The target is a protein annotated as containing a putative pyridoxamine 5'-phosphate oxidase domain, and the sequence here may cover only one domain of it. The site consists of a short helical stretch near the N-terminus, the loop that follows, and neighbouring loops carrying several charged side chains.

Target sequence: MSEEIGPRLPPPLQFELGTLEDDASPAQALLLITVDADGMPRLAVMSRAELSAPDRAHLMVAASAASRTCENLRRSGQAAIWCVLDAAAYTIRAAAQESQSAKDPALRTFELTITSVLRDFQAQAPMTAGPTYRRMGLT

The starting design is a 68-residue minibinder: HSELFRQVRNAPFADDDLLRYKVRYVTKDGRRYRFEAGNVTKDDILQIVEAMLKKYDVKSAVQEITKS

All structures and binding effects described here are computer predictions, with nothing measured.

The binder's second strand runs along the target loop, making backbone hydrogen bonds to target Leu20, Asp22 and, further along, Pro54. Its second helix covers target Pro11 and Pro12. Target Phe15 lies among binder Tyr25, Phe35, Ile48, Met52 and Tyr56, with salt bridges around the edge. Each round alters the reference, meaning the best design so far, and is compared with it.

The first round, G38F/M52Y, ranks about level with the starting design. On the second strand, Phe38 keeps the backbone hydrogen bond to target Pro54 and also rests against that proline. On the second helix, Tyr52 touches target Phe15 as methionine does. The aromatic rings fit together without a net benefit, and neither is kept.

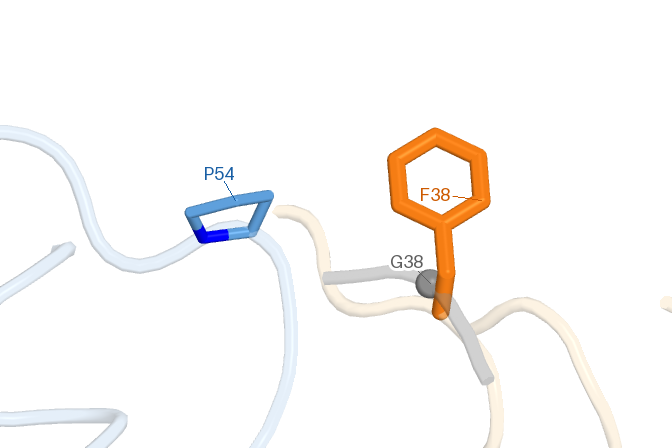
G38F beside target Pro54, with the old side chain gray, the new one orange and target residues blue. Here and below, any dashes link polar atoms that lie close in one sampled model; the text goes by what most predictions agree on, which may be fewer bonds.

With R31I/F35N, both on the second strand, the design is far less likely to bind, by the model. Arg31 gives up its salt bridge to target Glu21, and a small polar group replaces the ring lying across target Gln14, Phe15, Gly18 and Thr19. No reliable binding arrangement emerges, and either change could be responsible.

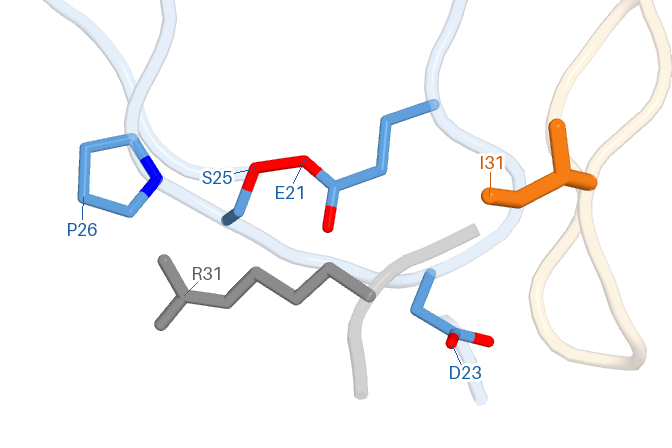
R31I, overlaid on the earlier design's pose, with target Glu21, Asp23, Ser25 and Pro26.

A37E, on the same strand, ranks much worse. Alanine only grazes target Gln14 and Pro54, whereas glutamate presses against Gln14 and forms a salt bridge with target Arg56. Meanwhile binder Tyr25 loses contact with target Phe15 and Thr19. The longer side chain may unsettle the central packing by more than the charge pair repays.

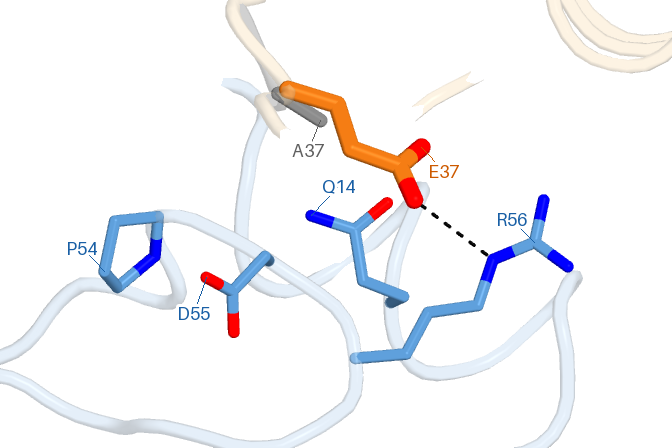
A37E with target Gln14, Pro54, Asp55 and Arg56.

F35I/K55Y also falls far below the reference. Ile35 still reaches target Phe15 and Gly18, but no longer Gln14 or Thr19. On the second helix, Tyr55 trades lysine's salt bridge to target Glu16 for contacts with target Leu85 and Asp86. The binder shifts, and its Arg31 separates from target Glu21. A branched side chain may replace a flat ring poorly, though the two changes cannot be separated.

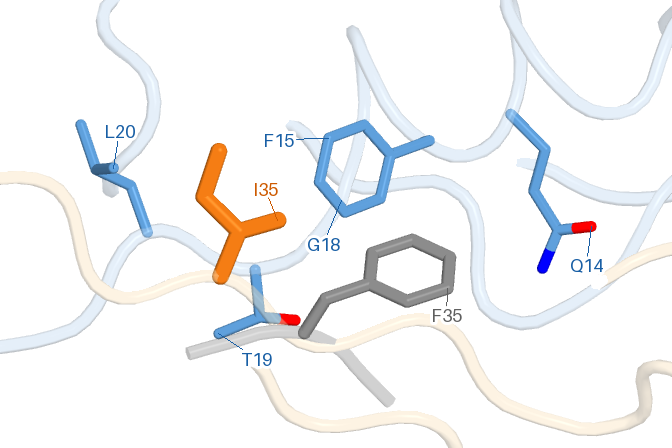
F35I with target Gln14, Phe15, Gly18, Thr19 and Leu20.

A37G leaves the ranking essentially unchanged and is not adopted. Like alanine, glycine has only glancing contact with the target. Binder Gly38 gains a backbone hydrogen bond to target Gln14, while hydrogen bonds to target Thr19 are lost. Taken with A37E, this suggests that position 37 suits a small, neutral residue.

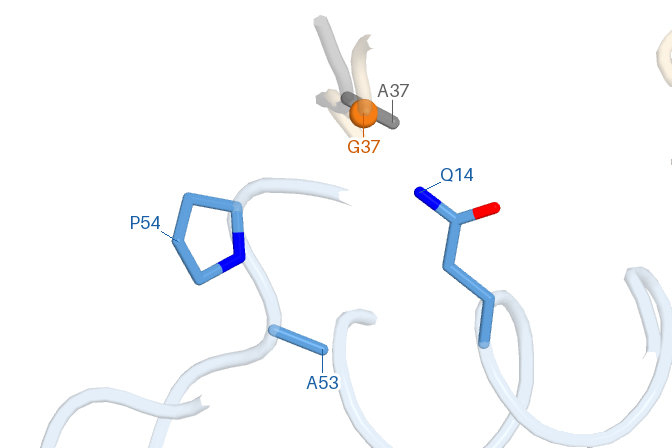
A37G with target Gln14, Ala53 and Pro54.

I48H, in the second helix, makes predicted binding much less likely. Isoleucine spans target Pro11 and Phe15, but histidine retains only Phe15. The binder moves, drawing its Tyr25 away from target Phe15 and Thr19. A polar ring probably fits badly between these two nonpolar side chains.

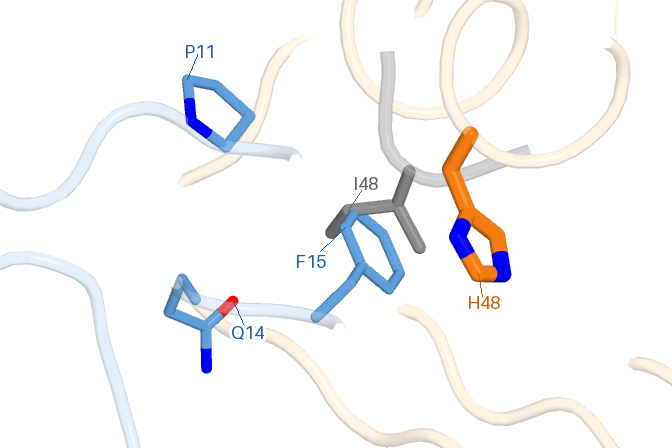
I48H with target Pro11, Gln14 and Phe15.

The next round, Y33H, ranks much the same as the reference. Tyrosine on the second strand lies against target Leu20 and Glu21, and the smaller histidine keeps only Glu21. The Leu20 contact therefore seems dispensable, but with no gain, tyrosine stays.

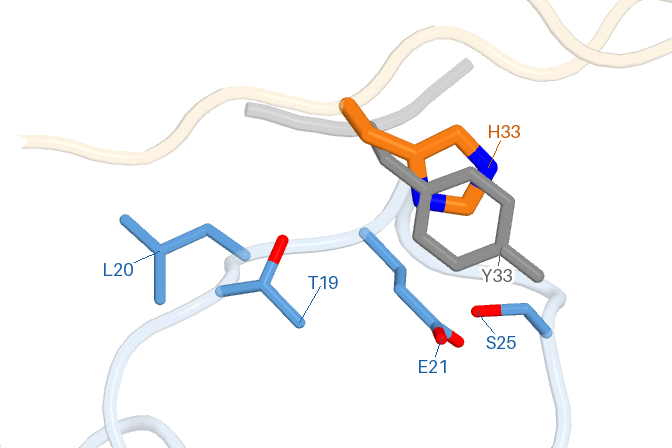
Y33H with target Thr19, Leu20, Glu21 and Ser25.

M52K ranks far worse. Lysine preserves methionine's contact with target Phe15, reaches target Pro12 and adds salt bridges to target Glu16 and Asp86, although binder Arg31 loses its bridge to target Glu21. Placing a charge in the hydrophobic cluster may cost more in lost hydration than the new pairs return.

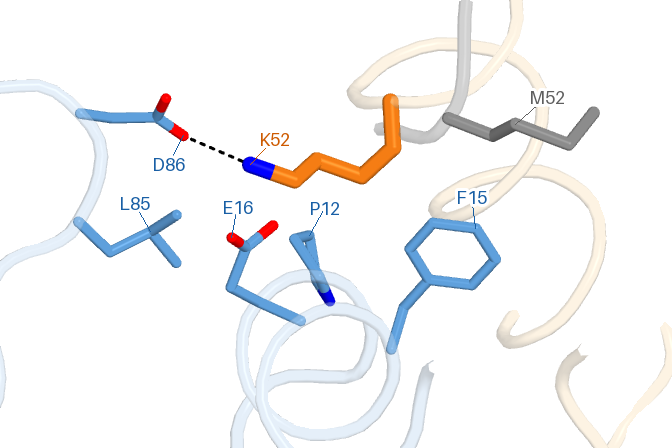
M52K with target Pro12, Phe15, Glu16, Leu85 and Asp86.

Y25F/T66S ranks better and becomes the reference. On the first strand, Phe25 keeps the contact with target Phe15 and lies against target Thr19, to which tyrosine makes a hydrogen bond. Position 66, on the third strand, has no persistent target contact with either side chain. Nonpolar packing at position 25 is a plausible source of the gain, but neither change is tested alone.

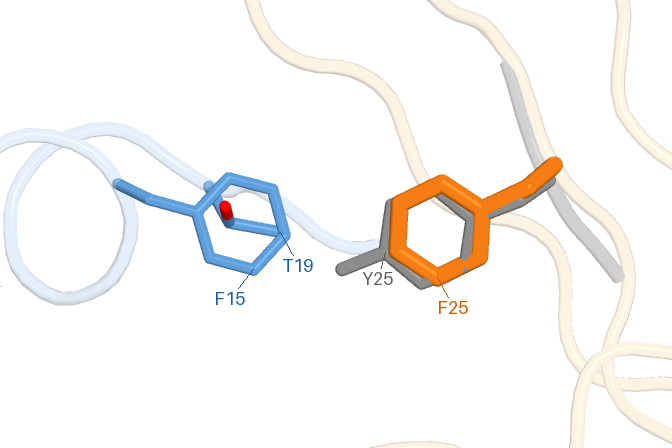
Y25F with target Phe15 and Thr19.

Against this reference, R31K/D44I is less likely to bind, by the model. Lys31 touches target Ser25 but lacks arginine's salt bridge to target Glu21. On the second helix, Ile44 contacts target Pro11 and Arg56 but cannot pair with the arginine's charge as aspartate does. Either missing bridge could explain the decline.

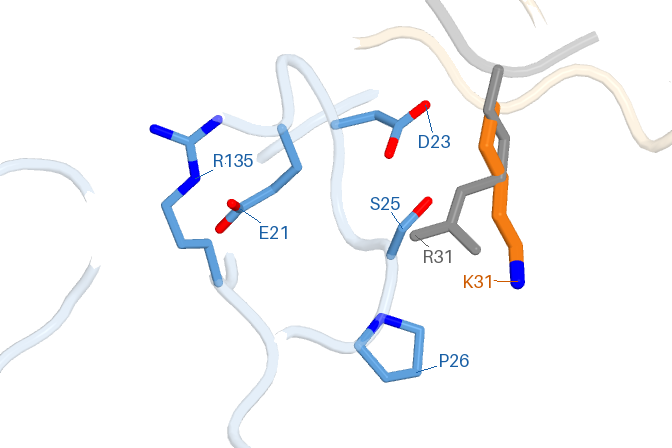
R31K with target Glu21, Asp23, Ser25, Pro26 and Arg135.

D44W/Y56V drops a long way in the ranking. Trp44 spreads over target Pro10, Pro11, Gln14 and Arg56 and hydrogen-bonds to Gln14, at the expense of the salt bridge. In the loop after the second helix, binder Val56 loses tyrosine's contact with target Phe15. The broader surface at the edge apparently cannot offset these losses.

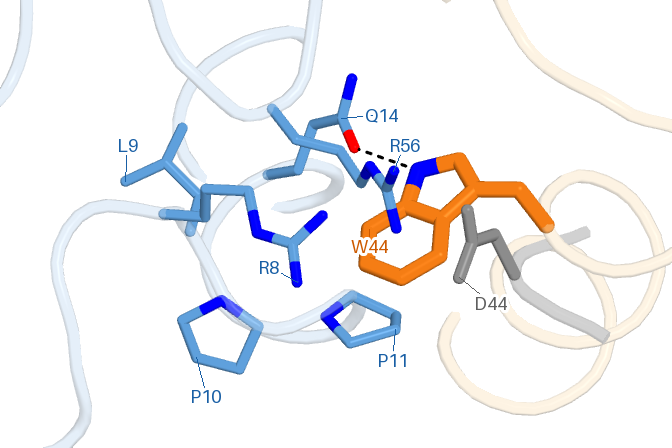
D44W with target Arg8, Leu9, Pro10, Pro11, Gln14 and Arg56.

G38S raises the predicted likelihood of binding and joins Y25F/T66S in the reference. Serine makes the same backbone hydrogen bond to target Pro54 as glycine, so the contacts do not account for the gain. It may steady the second strand, since glycine leaves a backbone unusually flexible.

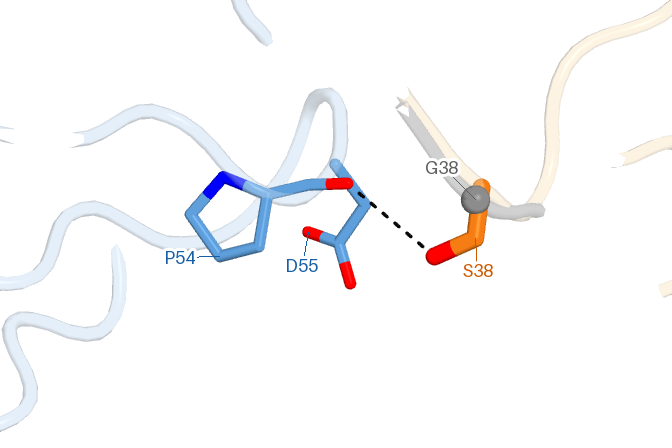
G38S with target Pro54 and Asp55.

F35Q/Y56I ranks much worse than the updated reference. Gln35 retains only target Phe15 from the patch that phenylalanine covers, and binder Ile56 makes no lasting target contact. The binder slides, taking its Phe25 off target Phe15 and Thr19. Removing both rings probably dismantles the pocket around Phe15, though their individual shares are unknown.

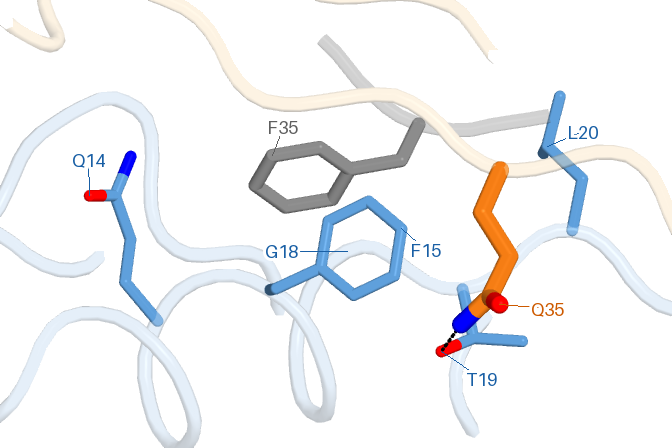
F35Q with target Gln14, Phe15, Gly18, Thr19 and Leu20.

By the model, D44E is far less likely to bind. Glutamate keeps both the contact with target Pro11 and the salt bridge to target Arg56, but binder Arg31 loses its bridge to target Glu21. The local contacts hardly explain so large a fall. The extra methylene may nudge the binder out of position, which would make length matter alongside charge.

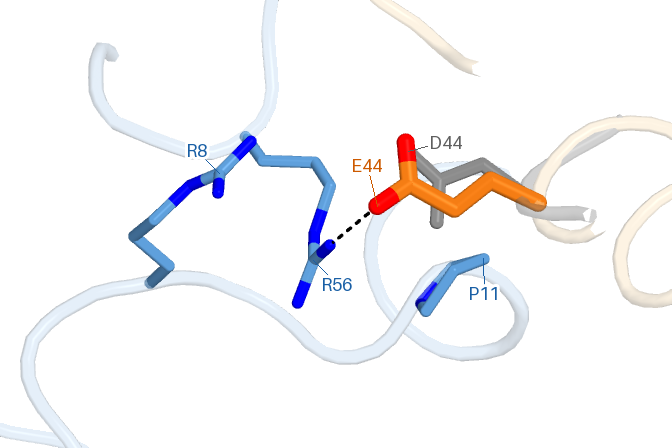
D44E with target Arg8, Pro11 and Arg56.

E36Q/D44I ranks worse. Position 36, on the second strand, only brushes target Ala53 with either residue. Ile44 again forfeits the bridge to target Arg56, while binder Ile48 leaves target Pro11 and binder Lys54 loses its bridge to target Asp86. A similar decline in both rounds containing D44I points toward that change without isolating it.

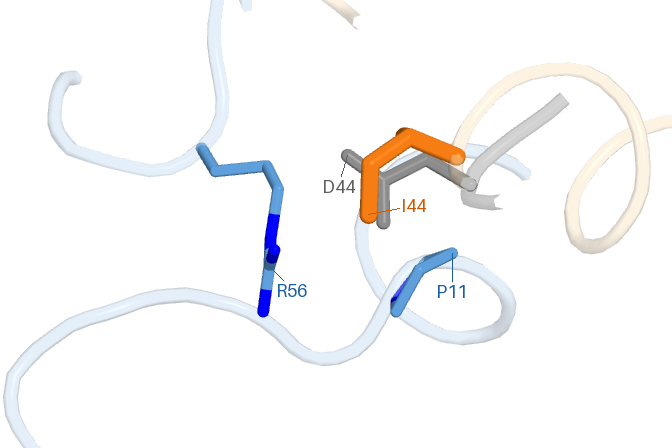
D44I with target Pro11 and Arg56.

M52I brings a large fall in rank. Isoleucine still touches target Phe15, but binder Phe25 loses target Thr19 and binder Arg31 no longer rests against target Glu21. Since tyrosine is tolerated here alongside G38F, size seems an unlikely cause. Branching next to the backbone may suit the helix or the cluster poorly.

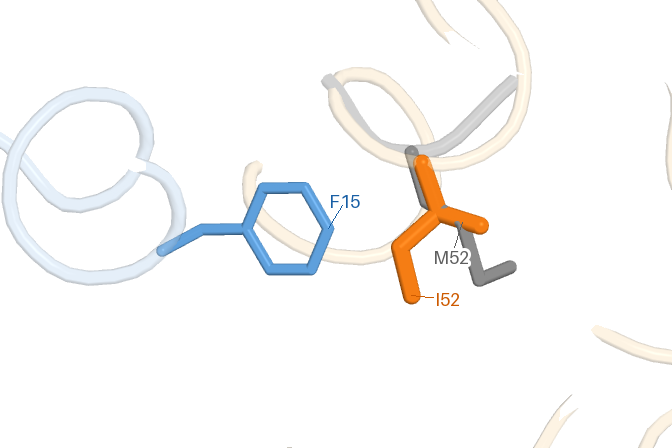
M52I with target Phe15.

With F25E, predicted binding becomes much less likely. Phenylalanine lies against target Phe15 and Thr19, whereas glutamate holds no consistent target contact. Binder Arg31 and Arg32 also lose packing against target Glu21 and Asp22. The ring probably both closes the hydrophobic cluster and supports the neighbouring strand.

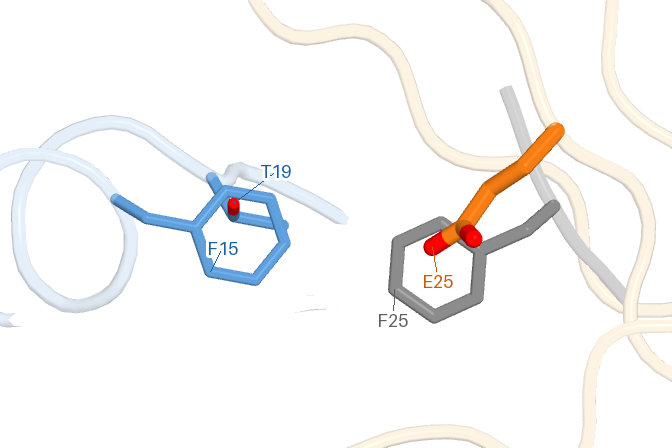
F25E with target Phe15 and Thr19.

Y33E/Y56M ranks far below the reference. Glu33 loses target Leu20 and puts a negative charge beside target Glu21. Binder Met56 only skims target Thr19, abandoning Phe15. Because Y33H sheds the Leu20 contact without penalty, charge repulsion and the missing ring at position 56 are the likelier causes.

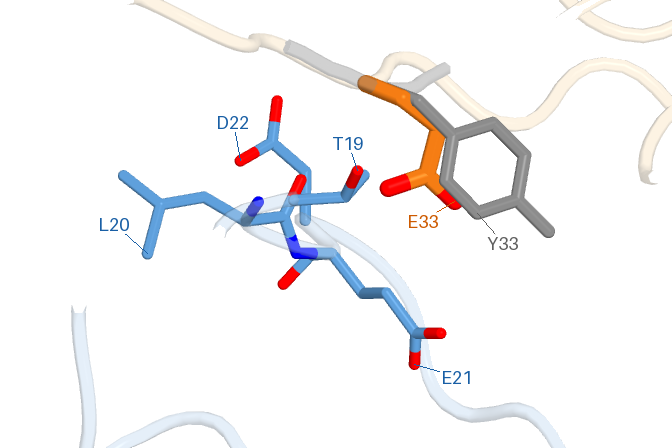
Y33E with target Thr19, Leu20, Glu21 and Asp22.

The best design overall carries Y25F/G38S/T66S. It ranks far better than the starting design, and its interface is predicted with confidence.

Its sequence is: HSELFRQVRNAPFADDDLLRYKVRFVTKDGRRYRFEASNVTKDDILQIVEAMLKKYDVKSAVQEISKS

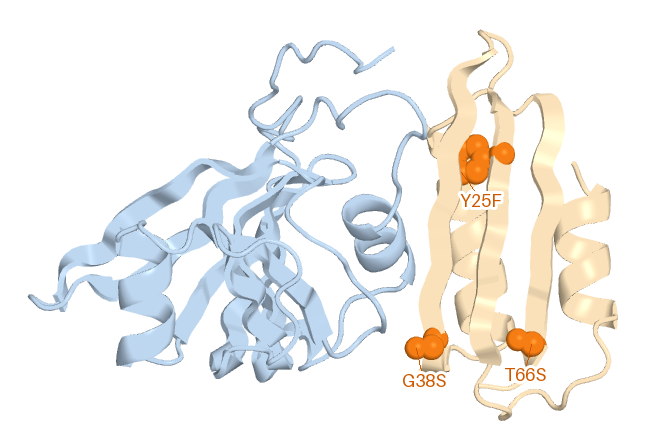
The final complex, with the target pale blue, the binder pale orange and side chains that differ from the start as orange spheres.

For this target, the predictions favor a binder that encloses target Phe15 in uncharged, well-fitting side chains: Phe25, Phe35, Ile48, Met52 and Tyr56. The evidence is most direct at positions 25, 48 and 52. Every replacement at 35 or 56 ranks far worse, but always alongside another change. Binder Gln47 and Ala51 extend the cover over target Pro11 and Pro12.

Along the second strand, the favored design keeps backbone hydrogen bonds from binder Arg32, Arg34 and Ser38 to target Asp22, Leu20 and Pro54. Position 37 does best small, and position 33 accepts tyrosine or histidine. At the rim, the predictions favor binder Arg31 facing target Glu21 and the short Asp44 facing target Arg56. Binder Arg34, Lys54 and Lys55 pair with target Asp22, Asp86 and Glu16, though their separate value is untested.

The predictions argue against charged or polar groups within the Phe15 cluster, isoleucine at binder position 52, glutamate at 37 or 44, and probably an acid next to target Glu21. An added salt bridge or a larger contact patch is no sign of improvement in itself, especially when it disturbs the packing around target Phe15 or the strand's fit along the target loop.